# Fitting a minibinder to an open face of dehydrogenase/reductase SDR family member 4

The surface this binder covers is a broad, mostly hydrophobic face with an exposed β-strand running through it and helices on either side. It belongs to dehydrogenase/reductase SDR family member 4 from sand flies (Phlebotominae), and the sequence used here may be only one domain of the protein.

Target sequence: MQHNCARFVGKVAVLSASTNGIGLAIARRLGQEKAKVVVSSRKLGNVTRAVDILQKENIEAIGVQCHISNSEERAQLIEKAVDHFGGIDVLVVNAGVNPHIGRMLDCPEAAWDKSFDVNVKGAFLLTKEVIPLMKKRKGGNIVYISTISAYKDTF

Starting binder: SEYSDEEMAEMIIEVIAEEAKKSGKKIAAAIVIKNAKGDAEAIEEAEEAMKKLKKLIEELIKN

Backbone model:
């Protein structure tokens, strides 16, 4: 078969908000190229499910429950990646602002602004905490993702 | 195996675009800091990326 090169052997990727959607798709694609992946999200059940999916696809993966606004949980995410896989070469951070299920025009501006600042601060702090580890491994990539629903939901 | 950081970043961007199209979502921003080797320089790049991300999202909300 001429697909699936081992392009990223020896690379470790840490991904926030990566147990479904775009984050999981990135983790899967990197793992198909033989990167080792660390997936994470706020709910342990989602983390466990995502790891099971990836491992059944022969991807070397672990999972960490982590809300990136929580400093102890960010530290645990980094520690687990380093302890299990030896370092971090790629950081994928979902810094999106999607505060509620529902129409964005109905969201109070103050609640929107606060949710955005919390998510962006968490993304920046995680970046700041990972950069020294990337320096030890001669660099790395940091990717920030934000998406917005193309359509408003009606309930 | 020995792919450059740029090739990895390009693959990630391709995956983002593919999944956004499948899910009907618009990509508000995908910002990549490549080759983060220097602490001070990389931190400055991350700060600029966060400011740019905030501005792009604010523009999308206004429209």
């Amino acid at each position: 078969m001429q697909h699936n090169c081992a392009r990223f052997v020896g690379k470790v990727a840490v991904l926030s908000a990566s147990t479904n959607g775009i984050g999981l798709a990135i983790a899967r694609r990197l793992g198909q190229e033989k990167a080792k992946v660390v997936v994470s999200s706020r709910k342990l059940g989602n983390v466990t499910r995502a790891v099971d999916i990836l491992q059944k696809e022969n991807i070397e993966a672990i999972g960490v429950q982590c809300h990136i606004s929580n400093s102890e949980e960010r530290a645990q995410l980094i520690e687990k990646a380093v302890d299990h896989f030896g370092g971090i070469d790629v950081l994928v951070v979902n810094a999106g602002v999607n505060p509620h299920i529902g129409r964005m025009l109905d969201c109070p501006e103050a609640a929107w602004d606060k949710s955005f600042d919390v998510n962006v601060k968490g993304a920046f702090l995680l970046t700041k905490e990972v950069i020294p580890l990337m320096k030890k491994r001669k660099g790395g990539n940091i990717v920030y993702i934000s998406t917005i629903s193309a359509y408003k939901d009606t309930f | 195996s020995e792919y450059s950081d740029e090739e990895m970043a390009e693959m990630i961007i391709e995956v983002i675009a593919e999944e956004a199209k499948k899910s009907g979502k618009k990509i508000a921003a995908a910002i990549v800091i490549k080759n983060a080797k220097g602490d001070a320089e990389a931190i400055e790049e991350a700060e600029e990326a966060m400011k740019k991300l905030k501005k792009l999202i604010e523009e999308l909300i206004k429209n």

The 63-residue binder has two helices joined by a strand. Its strand pairs with the target's, its first helix lies against the target's Ile26 and Arg29, and its second runs past the target's Phe124, Phe116 and Trp112.

All structures and binding outcomes here are computer predictions, not laboratory measurements. Each design is compared with the parent, the best design so far, and its substitutions carry forward only if it becomes the new parent. Substituted residues are always the binder's, and the partners they touch are the target's.

## Design 1: K37E

Lys37, in the loop after the binder's strand, rests against the target's Lys138 and Gly139. Reversing its charge is expected to leave affinity about the same, and the parent stays. Glu37 trades those contacts for a backbone hydrogen bond with the target's Lys135. An acid might seem a natural match for these lysines, but exposed charges often gain little from being neighbors.

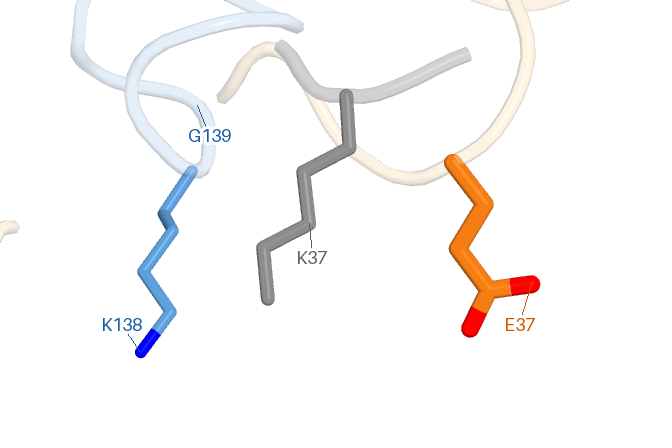
K37E near the target's Lys138 and Gly139, with the old side chain in gray, the new one in orange and target residues in blue. Each close-up shows one of several predicted models, with close polar atoms joined by dashes; the description keeps to bonds found in a majority of the models.

## Design 2: D5E, E18K

In the first helix, Asp5 touches the target's Asn141, while Glu18 forms a salt bridge with Arg29. No real change in affinity is predicted for the pair, so neither is kept. Glu5 still touches Asn141 and adds a backbone hydrogen bond to it, but Lys18 has no steady partner. Either the salt bridge is worth little or the two changes offset each other.

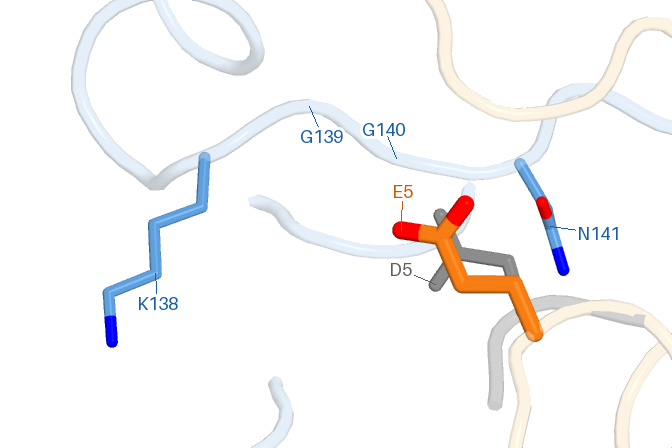
D5E beside the target's Lys138, Gly139, Gly140 and Asn141.

## Design 3: N35H, I43A

Asn35, on the strand, shares a backbone hydrogen bond with the target's Gly140. Ile43, in the second helix, leans on Phe124 and Lys128. Together the substitutions are expected to reduce affinity, and both are dropped. The binder's placement becomes too uncertain to read new contacts from it. Alanine may remove useful hydrophobic surface, or histidine may disturb the strand's end.

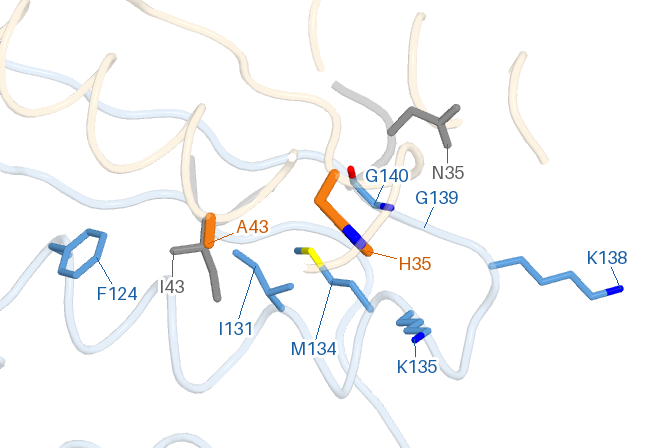
N35H and I43A laid onto the parent's pose, near the target's Phe124, Ile131 and Gly140.

## Design 4: M11S, I61L

Met11 reaches from the first helix to the target's Arg7, Phe8, Arg29 and Glu33. At the far end of the second helix, Ile61 meets Trp112. Predicted affinity holds roughly level, and the parent stands. Ser11 retains only Phe8, Leu61 still meets Trp112, and the binder's Leu60 loses touch with Ile148. Methionine's wide reach appears dispensable in this setting.

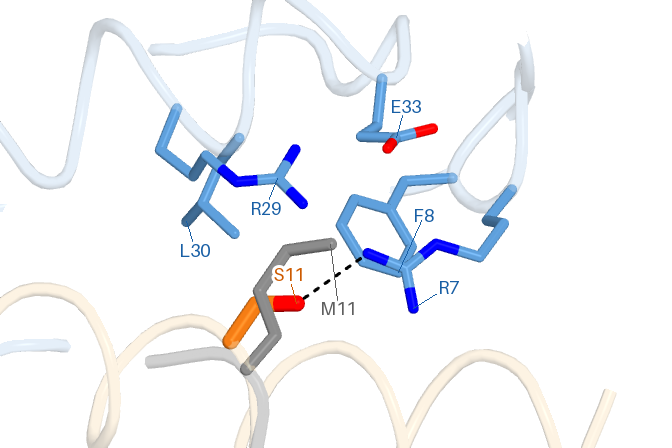
M11S with the target's Arg7, Phe8, Arg29, Leu30 and Glu33.

## Design 5: D39E

Asp39 sits in the loop before the second helix, grazing the target's Ile131, Pro132 and Lys135. Lengthening it is expected to make little difference to affinity, so aspartate stays. Glu39 settles against Ile131, and the binder's Met50 picks up Ala123. A slightly longer acid probably buries too little extra surface to matter.

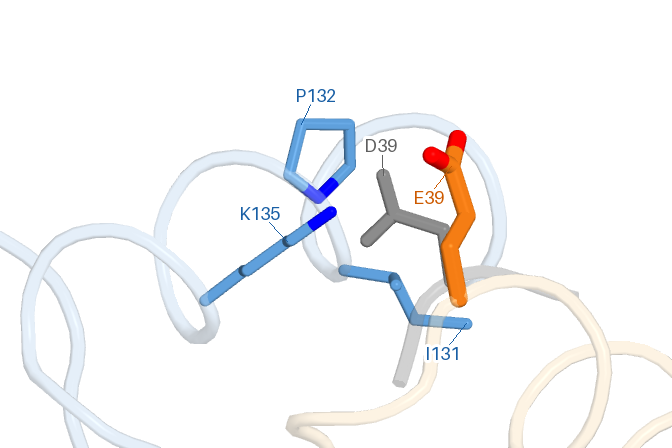
D39E next to the target's Ile131, Pro132 and Lys135.

## Design 6: K34L

Lys34, on the strand, only brushes the target's Gly140 and Asn141. Leucine here is expected to enhance affinity, and this design becomes the parent.

Leu34 forms a backbone hydrogen bond with the target's Ile142 and lies against Tyr144. An uncharged, greasy side chain likely suits these neighbors better than lysine does. Ile142 paired with the binder's Ile33 at the start, and the binder's Gly24 now loses its backbone bond to Ala150, which suggests that the strand has slid into a different register.

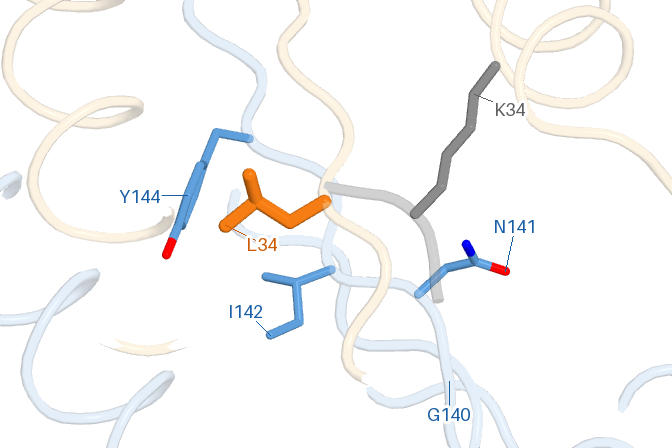
K34L alongside the target's Gly140, Asn141, Ile142 and Tyr144.

## Design 7: E47K

Glu47, in the second helix, lies against the target's Phe124. With lysine, affinity is predicted to be much the same, and the parent is unchanged. Lys47 touches the same ring. The contact probably uses the hydrocarbon stem that both residues share, leaving the charge unimportant.

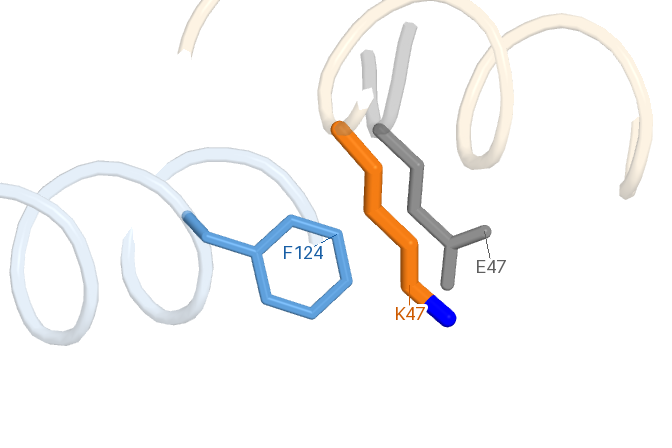
E47K beside the target's Phe124.

## Design 8: L60H

Near the end of the second helix, Leu60 makes only glancing contact with the target's Ile148. Histidine is expected to have no appreciable effect on affinity and is not adopted. His60 finds no steady partner, and the binder's Lys25 loses contact with Ala150. Leucine was apparently contributing little in this parent.

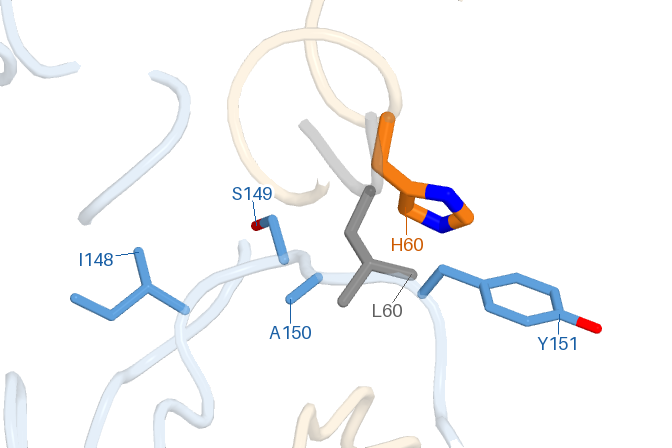
L60H near the target's Ile148, Ser149, Ala150 and Tyr151.

## Design 9: I31V, A36Y

Both positions are on the strand. Ile31 skims the target's Val143, Tyr144 and Ile145, while Ala36 touches Met134 and shares a backbone hydrogen bond with Gly140. The combination is expected to reduce affinity, so the parent remains.

Val31 skims the same residues. Tyr36 keeps the backbone bond and spreads across the target's Ile131, Met134, Lys135 and Gly139. These added contacts do not explain the decline. The ring may crowd the strand's end, but valine could also be responsible.

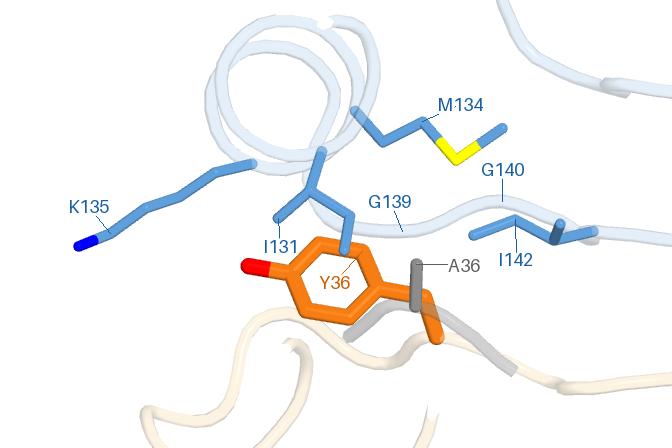
A36Y among the target's Ile131, Met134, Lys135, Gly139, Gly140 and Ile142.

## Design 10: L53F

Leu53 points from the second helix toward the target's strand, touching Ser146. Phenylalanine is expected to enhance affinity, and it joins Leu34 in the new parent. Phe53 reaches the target's Ala95, Tyr144 and Ile145 as well as Ser146. The broad ring seems to fill a space that leucine leaves partly empty. The binder's Leu60 also settles onto Ile148.

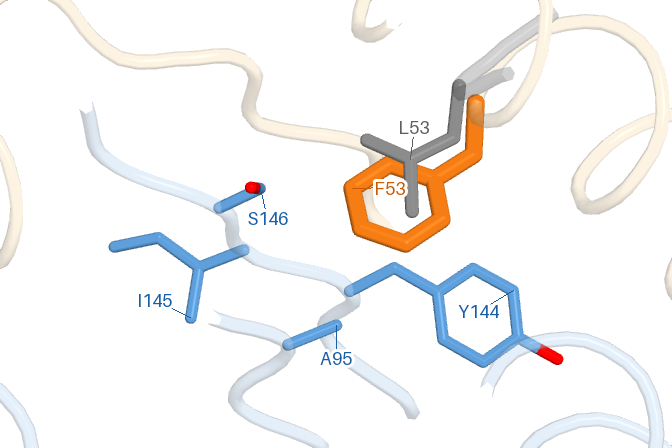
L53F with the target's Ala95, Tyr144, Ile145 and Ser146.

## Design 11: L34W, L60M

Leu34 now touches the target's Ile142 and shares a backbone hydrogen bond with it, while Leu60 rests on Ile148. Changing both is expected to enhance affinity, giving a parent with Trp34, Phe53 and Met60.

Trp34 keeps the backbone bond and spans the target's Thr127, Ile142 and Tyr144, bridging helix and strand. Met60 stretches along Ser146, Thr147 and Ile148. Each plausibly covers more surface than leucine, though this design cannot divide the credit.

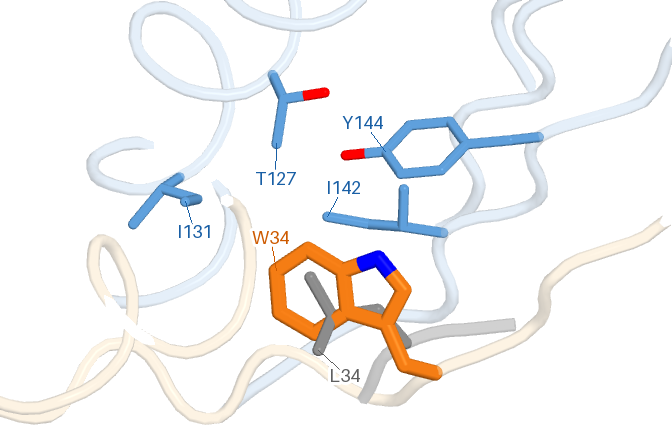
L34W among the target's Thr127, Ile131, Ile142 and Tyr144.

## Design 12: W34I

Trp34 bridges the target's Thr127 and the strand residues Ile142 and Tyr144. Isoleucine in its place is expected to reduce affinity, so tryptophan stays. Ile34 holds the strand contacts and backbone bond but loses Thr127. The binder shifts, and its Met8, Ala36 and Ile43 lose contacts too. Hydrophobicity helps explain leucine's advantage over lysine, but this comparison suggests that reach matters as well.

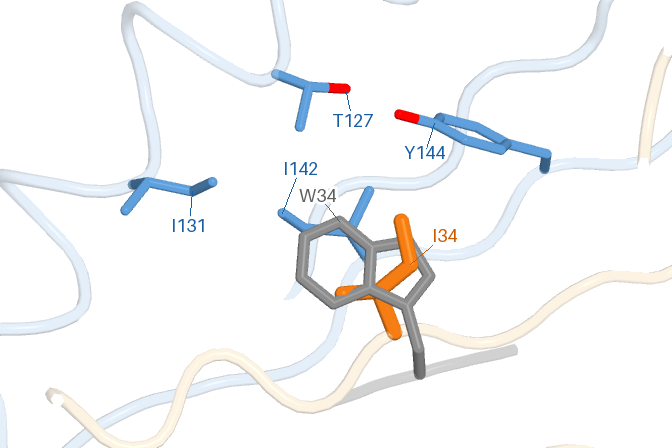
W34I with the target's Thr127, Ile131, Ile142 and Tyr144.

## Design 13: F53L

Phe53 covers the target's Ala95 and the stretch from Tyr144 to Ser146. Restoring the original leucine is expected to reduce affinity sharply, and the parent keeps its ring. Leu53 touches only Tyr144, while the binder's Met8 and Lys25 lose contacts farther away. Tested in both directions, phenylalanine looks like an anchor that helps seat the whole binder.

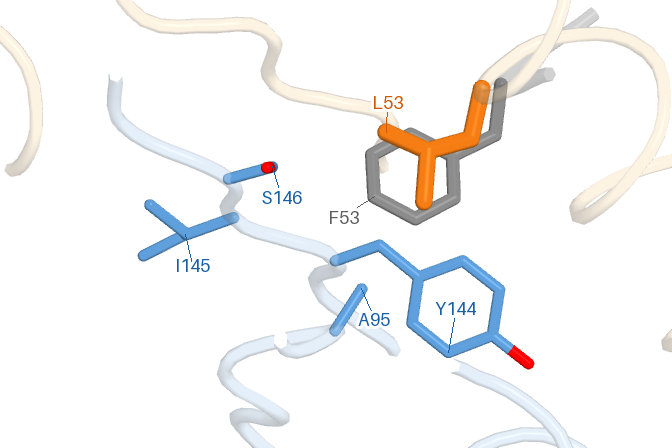
F53L beside the target's Ala95, Tyr144, Ile145 and Ser146.

## Design 14: A36R

At the end of the strand, Ala36 touches the target's Ile142 and makes its backbone hydrogen bond with Gly140. Arginine is expected to reduce affinity and is set aside. The binder adopts a different pose, in which Arg36 has no steady partner. A long, positive side chain may fit poorly in this lysine-rich corner of the target. Together with the tyrosine-bearing design, this hints at limited room.

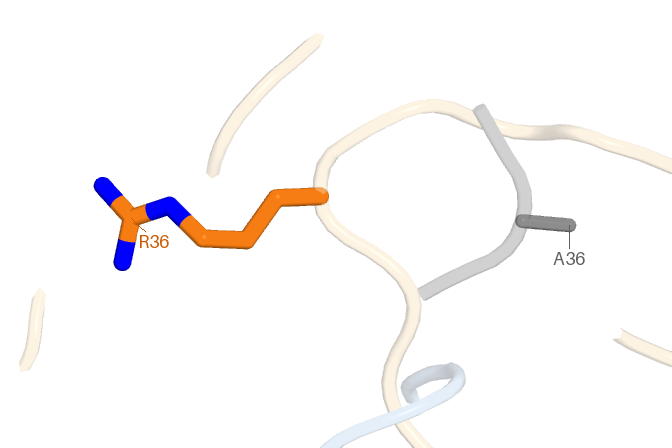
A36R with the parent laid onto the new pose, where no target residue is close enough to be drawn.

## Design 15: M60I

Met60 lies along the target's Ser146, Thr147 and Ile148. The switch to isoleucine is expected to reduce affinity, leaving the parent in place. Ile60 reaches only Ile148, and the binder's Lys25 loses Ala150. Methionine's long, flexible chain probably follows the strand better. That also fits the earlier tie between leucine and histidine, neither of which had much reach here.

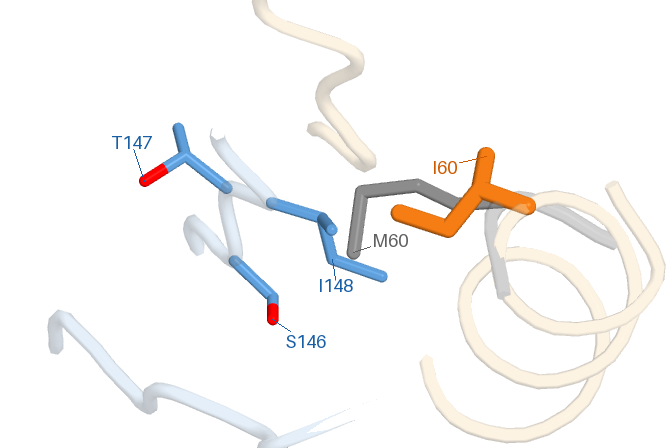
M60I against the target's Ser146, Thr147 and Ile148.

## Design 16: A28L

Ala28 pairs through its backbone with the target's Ile148. Leucine is expected to reduce affinity substantially and is not kept. The binder shifts, and Leu28 hydrogen-bonds with the target's Gly140 and Ile142, far along the strand. The binder's Tyr3 loses Phe8, Lys11 and Asn141. The parent's pairing likely has no room for the larger side chain.

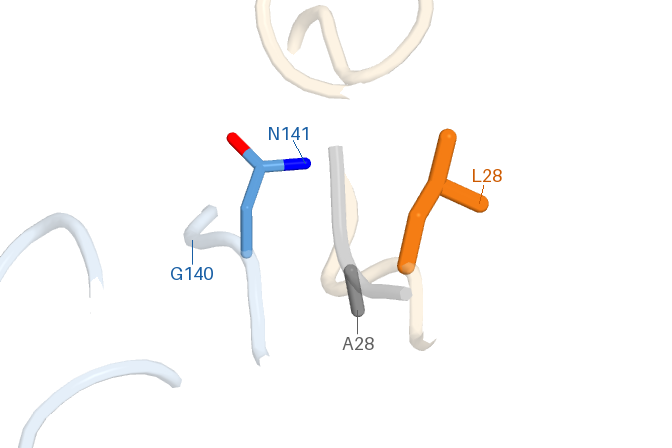
A28L with the parent laid onto the new pose, near the target's Gly140 and Asn141.

## Design 17: I16M, I57F

Ile16, in the first helix, touches the target's Ile22. Ile57, in the second, touches Phe116 and Ser146. This pair is expected to reduce affinity by a wide margin, so both isoleucines stay.

Met16 adds the target's Ile145, and Phe57 adds Val97, Trp112 and Ile148, while the binder's Ala36 loses Ile142. The mostly richer contacts do not account for the result. A second ring one turn from Phe53 might overfill the space, but neither substitution is tested alone.

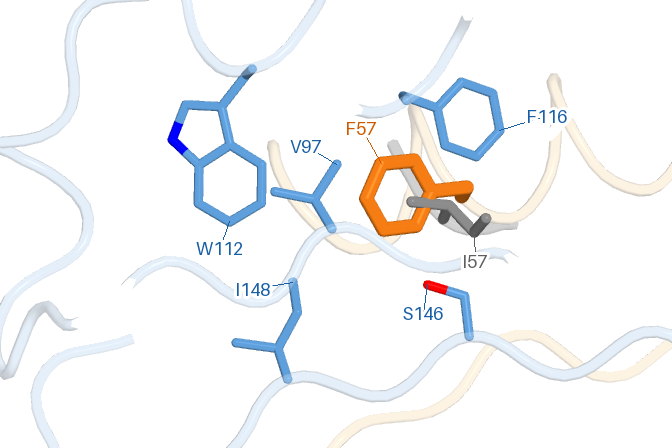
I57F among the target's Val97, Trp112, Phe116, Ser146 and Ile148.

## Design 18: A30L

Ala30, midway along the strand, shares a backbone hydrogen bond with the target's Ser146. A large drop in affinity is predicted with leucine, and the parent stands. The binder shifts so that Leu30 pairs with and touches the target's Tyr144, while its Ala28 takes over Ser146 and its Tyr3 loses Phe8, Lys11 and Asn141. As at position 28, extra bulk appears to force the strand out of register.

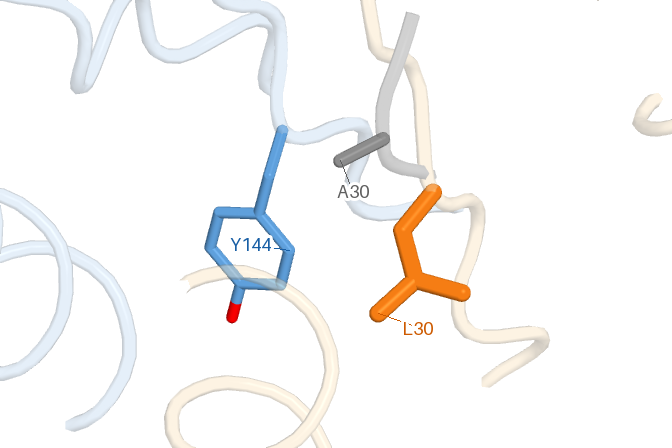
A30L with the parent laid onto the new pose, beside the target's Tyr144.

## What this target wants from a binder

The best design is design 11, which differs from the start by K34W, L53F and L60M. Its modelled interface is confident, and it is expected to enhance affinity greatly over the starting binder.

Final binder: SEYSDEEMAEMIIEVIAEEAKKSGKKIAAAIVIWNAKGDAEAIEEAEEAMKKFKKLIEEMIKN

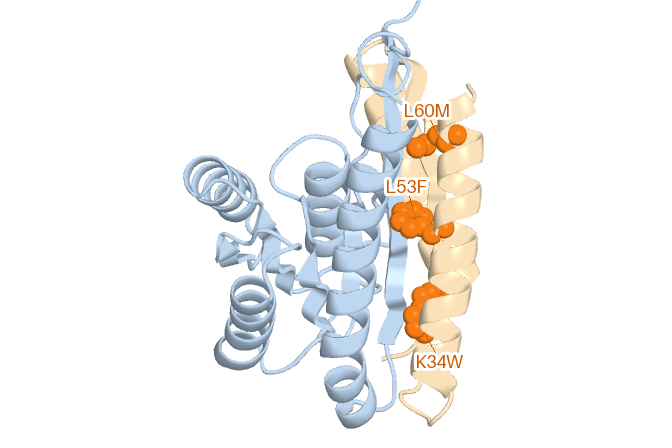
The final complex, with the target in pale blue, the binder in pale orange and the side chains that differ from the start as orange spheres.

The predictions favor a paired strand as the foundation. Binder residues 26, 28, 30, 32, 34 and 36 form backbone hydrogen bonds with alternating target residues from Ala150 back to Gly140. Alanine is preferred at 28, 30 and 36, where every design with a larger residue is predicted to bind more weakly.

Around that strand, the predictions favor large hydrophobic side chains in specific places: tryptophan at 34 to reach the target's Thr127, phenylalanine at 53 to fill the space by Ala95 and Tyr144, and methionine at 60 to follow Ser146 through Ile148. The binder's Val15, Met50 and Ile57 supply further hydrophobic contact, though none is tested alone.

The charge reversals at binder positions 18, 37 and 47 bring no predicted gain. The predictions argue against shrinking the side chains at 34, 53 and 60, and against adding bulk simply to touch more of the target. Bulk seems to pay only where there is room for it and the strand pairing survives.